Nanobody variants against the PTS system glucose-specific EIIA component

The target is the PTS system glucose-specific EIIA component from Bacillota.

Target sequence: MFKKLFGKGEEAAKTIEIKAPISGRYIELSDIPDPVFAQEMMGKGFGIEPTEGTVVAPIDGEIVNVFPTKHAIGLKAANGLELLLHIGLETVAMNGEGFTTHVKAGDRVTTGDKLLEFDIELIKQKAASTISPVIITNSDVIDNFEVIQNGNLQKGATTVLKIDVN

Starting nanobody, numbered sequentially rather than by an antibody scheme: QLQLVESGGGLVQAGGSLRLSCTASGSTYAHGWFRQGPGKEREFVASIMWETGWVYYADSVKGRFTISRDNAKNTLYLQMNSLKSEDTAVYYCAAVASLESPELKIHWGKGTRVTVSS

Computed backbone of the complex, before any changes:
Amino acid sequence: MFKKLFGKGEEAAKTIEIKAPISGRYIELSDIPDPVFAQEMMGKGFGIEPTEGTVVAPIDGEIVNVFPTKHAIGLKAANGLELLLHIGLETVAMNGEGFTTHVKAGDRVTTGDKLLEFDIELIKQKAASTISPVIITNSDVIDNFEVIQNGNLQKGATTVLKIDVN
Amino acid sequence: QLQLVESGGGLVQAGGSLRLSCTASGSTYAHGWFRQGPGKEREFVASIMWETGWVYYADSVKGRFTISRDNAKNTLYLQMNSLKSEDTAVYYCAAVASLESPELKIHWGKGTRVTVSS
């Protein structure tokens, strides 16, 4: 009938690759200088110290939320994996200054699509850090978490993570 | 100031179960549990994203602990099953009130002690 005789039934791809959303240097999650992210309370992930101010989609999916202050974007992949892209640290206090969004909630995106632009130098002046967390907010679904590349990242091109979901 | 009050700690035999509660004085974006064992650093245990209901567990407790919430009471629960001596710790409720706050920080409860005896 519809399922469950020999296995789970039909599902989206169990493995997803997460491309770098920002060009820059890979930062281990535990090295992000903000305990909200570094202590895994928000989920597994990594950080990026950006070399340029363009954010692109790290996966194919849907934009779930663009925060009012434009410093963060939530995305959801077809397999249900949810990502939070948080640009800089304490950047909510900038009230959208230095940020330009190109998407809105409900938009469908393909890996590499431009999501947002930000002013790196302004963040250095007005916020705590340019280091930008990339967090899997529903990390309980992760069956396997593998870092593929952890050096210099090129937005839309470098595969950073390979995630198997339950 | 967001305030967090834990309860439910105590002495339990290995293999047993215990349920912790944490009541928050206001809304949270993320709400969860950390623990600190004897001579160890504080470590993450489990969290829930309040808006979406998504949960996340540390590998050491996955499959044994279940986090849940009661929205009407602003209360978070940690159901701890199949307890091991390694689970002996002070358990701290923790919360992030908002990602839209100018100061992004973890708010901490005072902790509740869990002792697992063999």

All structures and outcomes here come from computed predictions of the interface, not from measurements.

1. The change E103K reverses a charge in the binder's third complementarity-determining region (CDR3), where Glu103 has no steady contact with the target. With this change, the starting design is predicted to be outperformed as a binder. Lys103 lies against target Glu90, so charge complementarity is the likely benefit. Elsewhere, binder Trp54 gains contact with target Val141, and binder Lys62 loses a hydrogen bond to the backbone of target Asp140. This variant becomes the parent, the best design so far and the basis for further changes.

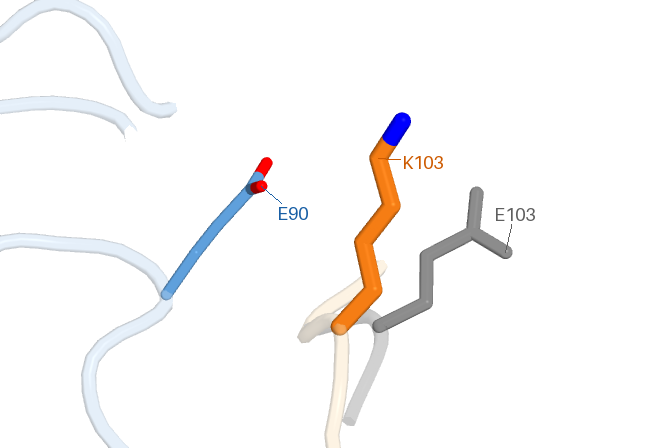
E103K beside target Glu90, with the old side chain in gray, the new one in orange and the target in blue. Dashes in these pictures mark polar contacts in a single prediction; a bond that most other predictions lack is treated as absent in the text.

2. S47L replaces a framework serine that touches target Met41 and hydrogen-bonds to its backbone. The binder bearing S47L is predicted to underperform the parent by a wide margin, and it cannot be placed reliably on the target. Leucine has no hydroxyl to make that bond and is probably too bulky for the space. Ser47 stays.

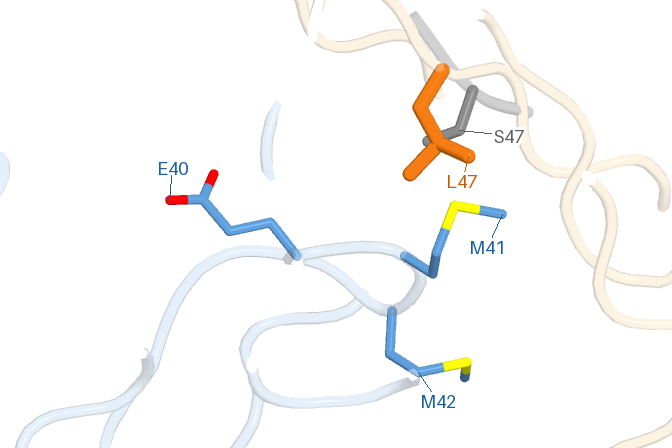
S47L with target Glu40, Met41 and Met42.

3. L99H and E100L alter neighbors in CDR3. Leu99 rests on target Met42, Phe67 and Leu84, with a backbone hydrogen bond to His71, while Glu100 touches target Phe67 and Pro68. Predicted affinity worsens sharply, and the pair is dropped. No dependable pose emerges. A polar histidine may suit the hydrophobic patch poorly, although either change could be responsible.

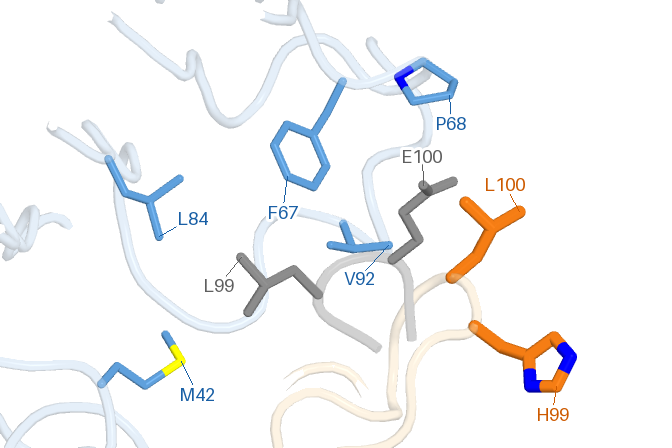
L99H and E100L laid onto the parent's pose, near target Met42, Phe67, Pro68 and Leu84.

4. K103D puts an acid in place of the lysine that meets target Glu90. For this variant, the modelled association is strongly disfavored relative to the parent. Asp103 finds no steady partner, and binder Leu99 loses target Met42 and Leu84, although binder Val96 gains target Met41. Repulsion from Glu90 would explain why neither aspartate nor glutamate engages here. Lys103 is retained.

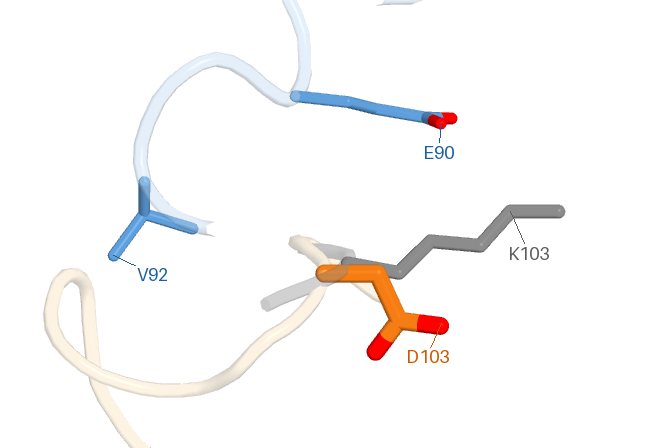
K103D with target Glu90 and Val92.

5. L99I moves the branch point of the side chain lying on target Met42, Phe67 and Leu84, and S101W enlarges a serine that only grazes target Val92. If both are made, the parent is expected to remain much the better binder. The variant's position on the target is uncertain. Isoleucine may fit the patch badly, or tryptophan may crowd the loop, but the two effects cannot be separated.

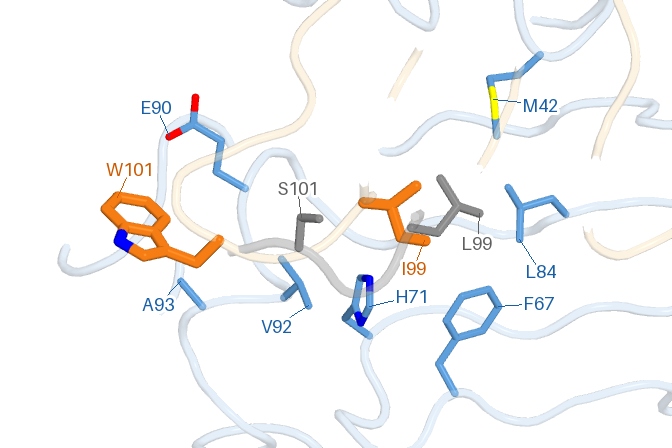
L99I and S101W among target Met42, Phe67, His71, Leu84 and Val92.

6. H31M alters a CDR1 residue in marginal contact with target Met41, and V55L lengthens a residue at the end of CDR2 that rests against target Asp140. The binder bearing both is predicted to outperform the parent, and it takes that role. Met31 still only brushes Met41, and Leu55 touches Asp140 less than valine does. Binder Val96 gains target Met41, while binder Trp54 loses target Val141. These small shifts do not clearly explain the gain.

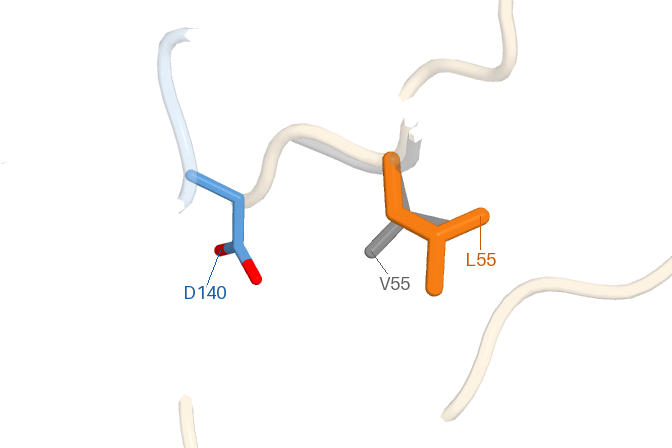
V55L beside target Asp140.

7. Y29R replaces the CDR1 tyrosine lying on target Met42, and L55V restores valine where leucine skims target Asp140. Computed affinity worsens, so the parent stands. Arg29 scarcely reaches target Met42 and Phe67, and binder Phe44 loses target Met41, although Val55 packs against Asp140 and forms a backbone hydrogen bond with it. Losing an aromatic ring against methionine is a plausible cost, but the reversion may also contribute.

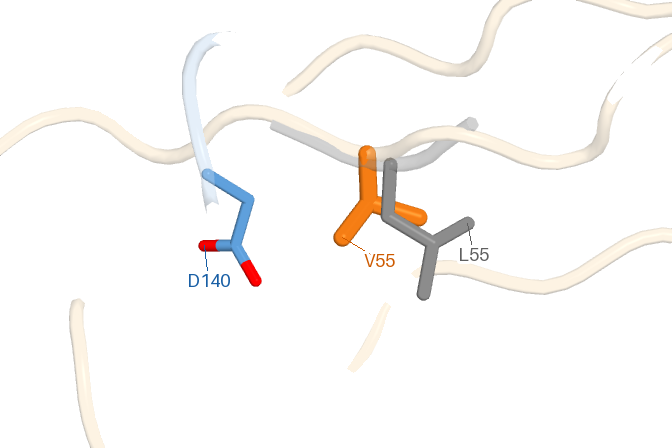
L55V beside target Asp140.

8. L99F enlarges the leucine that now contacts target Met42 and Phe67, while S101T adds a methyl group at the fringe of target Val92. Association is predicted to be heavily disfavored relative to the parent, and neither change is kept. Phe99 additionally reaches target Phe37, Leu84 and His86, Thr101 stays peripheral, and binder Pro102 gains target Ala93. However, binder Phe44, Ser47 and Val96 all lose their packing against target Met41. The larger ring may win local contacts by unseating the binder elsewhere.

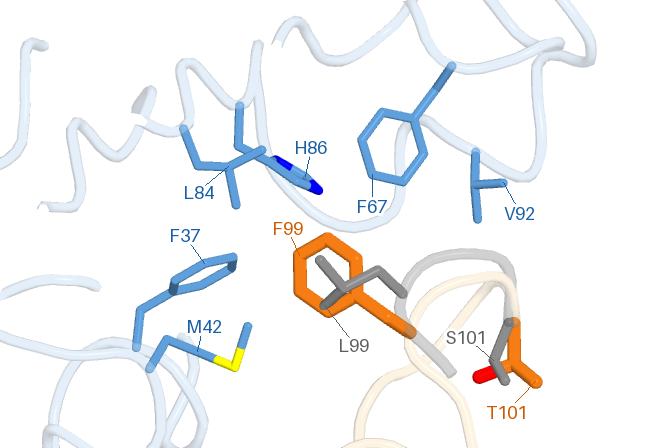
L99F and S101T with target Phe37, Met42, Phe67, Leu84, His86 and Val92.

9. K103D is now made in the parent carrying Met31 and Leu55, where Lys103 still meets target Glu90. With this change, the parent is predicted to stay the better binder by far. Asp103 again has no lasting contact, and this time binder Leu104 loses target Phe37. The secondary losses differ from those in variant 4, which points to the charge beside Glu90 as the common cause.

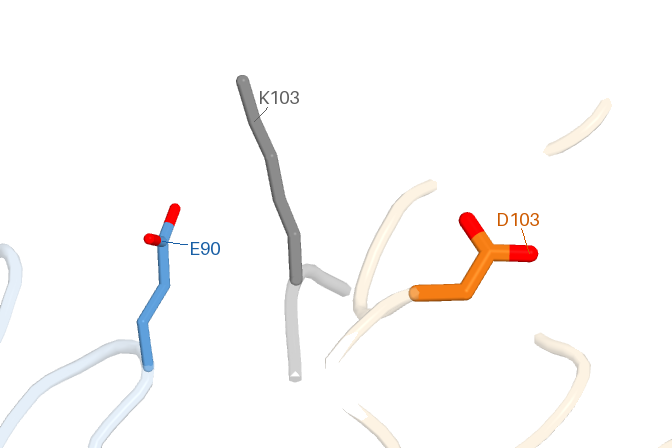
K103D beside target Glu90.

10. V96M lengthens a CDR3 valine set against target Val36 and Met41, and S101W replaces the serine at the edge of target Val92. The binder bearing them is predicted to fall far short of the parent and is set aside. No reliable pose is found. Both variants containing Trp101 fare badly, which suggests crowding, but neither tests it alone.

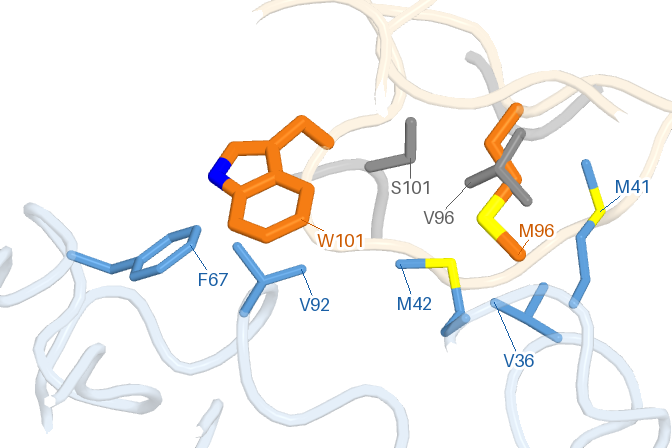
V96M and S101W laid onto the parent's pose, near target Val36, Met41, Met42, Phe67 and Val92.

11. W54Q removes a CDR2 ring that lies on target Glu82 and Asn138, and P102K replaces a CDR3 proline lightly touching target Glu90, Val92 and Ala93. Predicted affinity drops steeply, and the parent is kept. The complex is too uncertain for contacts to be assigned. Proline restricts the backbone, so its loss may loosen CDR3, though a cost from Gln54 cannot be excluded.

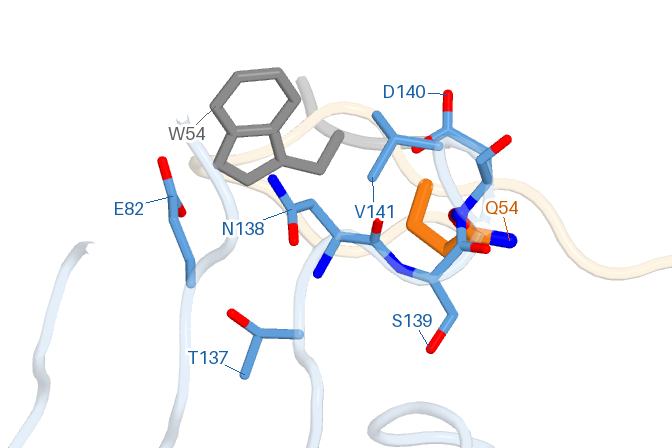
W54Q with target Glu82 and the stretch from Thr137 to Val141.

12. Y29M, P102F and L104N come together. In the parent, Tyr29 covers target Met42, Pro102 skirts target Glu90, Val92 and Ala93, and Leu104 sits on target Val36 and Phe37. The variant's computed association is much less favorable than the parent's, and none of the changes is retained. It has no well-defined placement on the target. A polar asparagine facing two hydrophobic residues is one likely liability among the three changes.

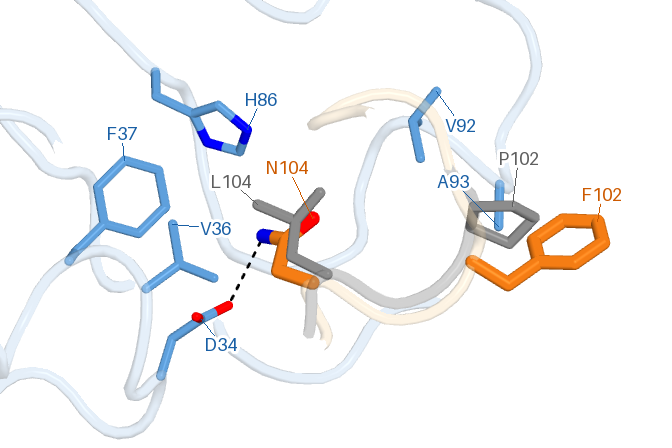
L104N and P102F with target Val36, Phe37, Val92 and Ala93.

13. E51R and K105E reverse two charges. Glu51, in CDR2, has no steady target contact, and Lys105, in CDR3, only brushes target Val36. If both are made, the parent is expected to be roughly matched as a binder. Arg51 likewise has no partner, and Glu105 remains marginal to Val36. Charge seems to matter little at these peripheral sites, unless the two effects cancel. The parent is unchanged.

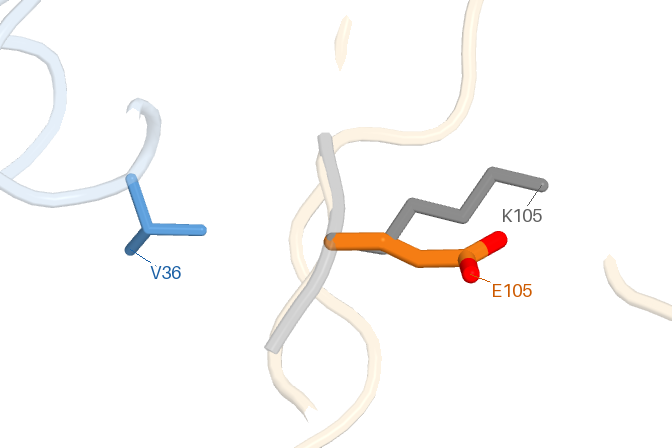
K105E beside target Val36.

14. L55T and P102E replace residues in light contact with the target, the first at Asp140 and the second at Glu90, Val92 and Ala93. They come with I106L, which reshapes a CDR3 side chain lying on target Pro35, Val36 and Met41. The binder bearing all three is predicted to underperform the parent and is not kept. Thr55 hydrogen-bonds to Asp140, Glu102 meets Ala93, and Leu106 keeps the same partners. Yet binder Phe44, Ala94 and Val96 all lose Met41, which probably outweighs the additions.

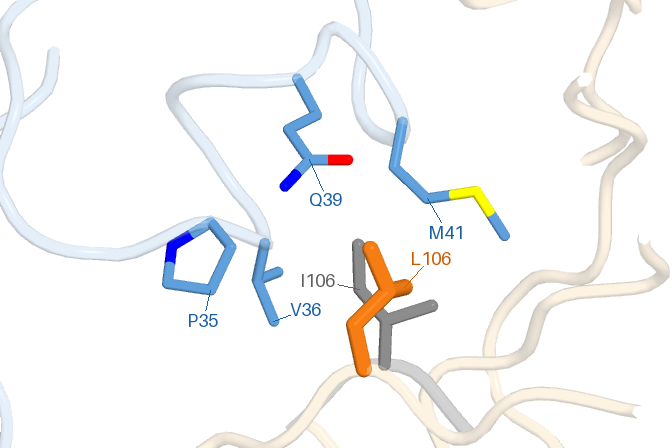
I106L with target Pro35, Val36, Gln39 and Met41.

15. L55T is paired with K105P, at positions that only graze target Asp140 and Val36, respectively. Modelled affinity worsens greatly, so both are dropped. Thr55 bonds to Asp140 through its backbone and side chain, but Pro105 has no steady contact. Binder Phe34 and Phe44 lose target Met41, and Lys103 parts from target Glu90. Since position 105 accepts glutamate in variant 13, distortion of CDR3 by proline is a reasonable suspect, although Thr55 is never tested alone.

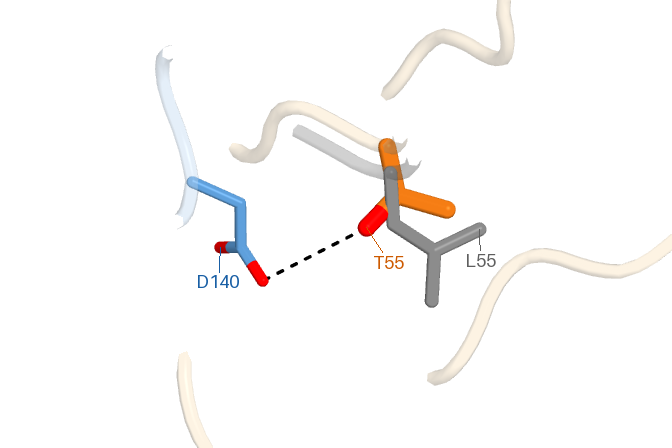
L55T beside target Asp140.

16. A30V, W54G and A97P alter all three CDRs. Ala30 just reaches target Met41 and Met42, Trp54 lies on target Glu82 and Asn138, and Ala97 has no steady contact. For this variant, the predicted association is favored over the parent's, and all three changes are carried forward. Val30 now packs against both methionines. Gly54 only skims target Thr137 and Asn138, but neighboring Leu55 gains a backbone-to-backbone hydrogen bond with target Ser139. Pro97 still has no partner. Valine may fill a gap, glycine may let the backbones approach, and proline may stiffen CDR3, but none can be credited individually.

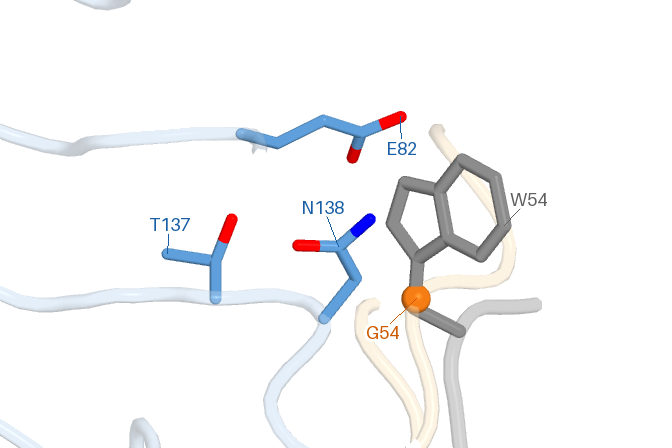
W54G with target Glu82, Thr137 and Asn138.

17. G54E adds an acidic side chain where glycine lightly touches target Thr137 and Asn138, and V96I enlarges the valine resting on target Val36. With these changes, the parent is predicted to remain far the better binder. No trustworthy pose is obtained. Glu54 may be repelled by nearby target Glu82, or position 96 may lack room for a larger residue, which would also fit variant 10.

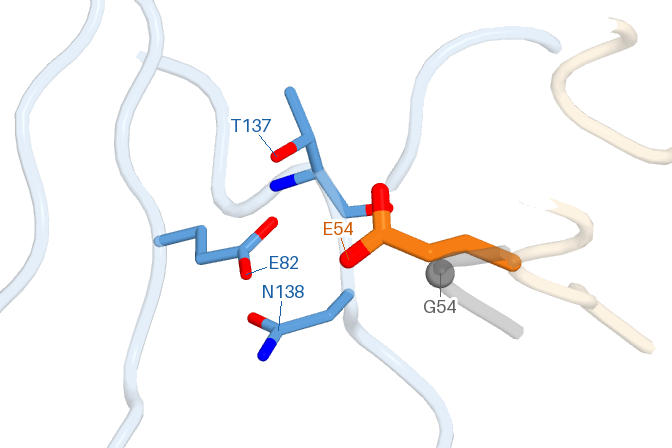
G54E with target Glu82, Thr137 and Asn138.

The best design overall is variant 16, which carries A30V, H31M, W54G, V55L, A97P and E103K. It is predicted to bind far better than the starting nanobody, and its interface is modelled with confidence.

Final sequence: QLQLVESGGGLVQAGGSLRLSCTASGSTYVMGWFRQGPGKEREFVASIMWETGGLYYADSVKGRFTISRDNAKNTLYLQMNSLKSEDTAVYYCAAVPSLESPKLKIHWGKGTRVTVSS

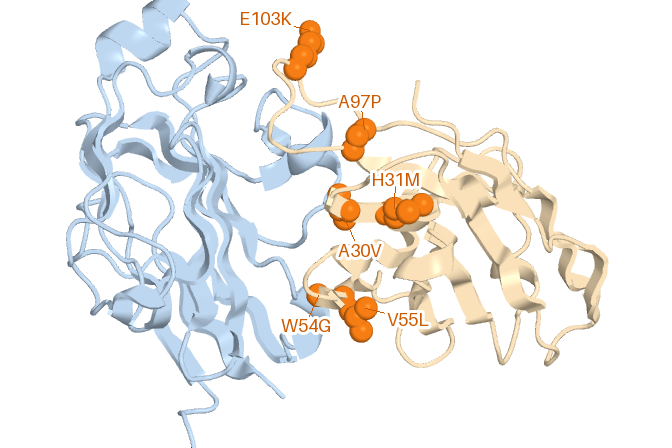
The whole final complex, with the target in pale blue, the binder in pale orange and the side chains that differ from the start as orange spheres.

The predictions favor a binder that closely surrounds target Met41 and Met42 with mostly hydrophobic side chains. Binder Val30, Phe34, Phe44, Ala94 and Ile106 enclose Met41, while the small, polar Ser47 bonds to its backbone. Binder Tyr29, Val30, Met49 and Leu99 cover Met42. Leucine appears well suited to position 99, where it also meets target Phe67 and Leu84, and the aliphatic Val96, Leu104 and Ile106 together cover target Val36 and Phe37.

Around this core, the predictions favor lysine over an acid at binder position 103, facing target Glu90. In the best design, binder Tyr56 hydrogen-bonds to target Glu40, binder Lys62 forms a salt bridge with target Asp140, and the backbone of binder Leu55, next to Gly54, pairs with target Ser139 and Asp140.

The clearest things to avoid are an acid at binder position 103 and a bulky residue such as leucine at 47. Combined changes also argue, less directly, against larger residues at 96 and 101, replacement of Leu99 or Pro102, a polar residue at 104 and proline at 105. New contacts elsewhere are not favored when they come at the expense of the packing around target Met41.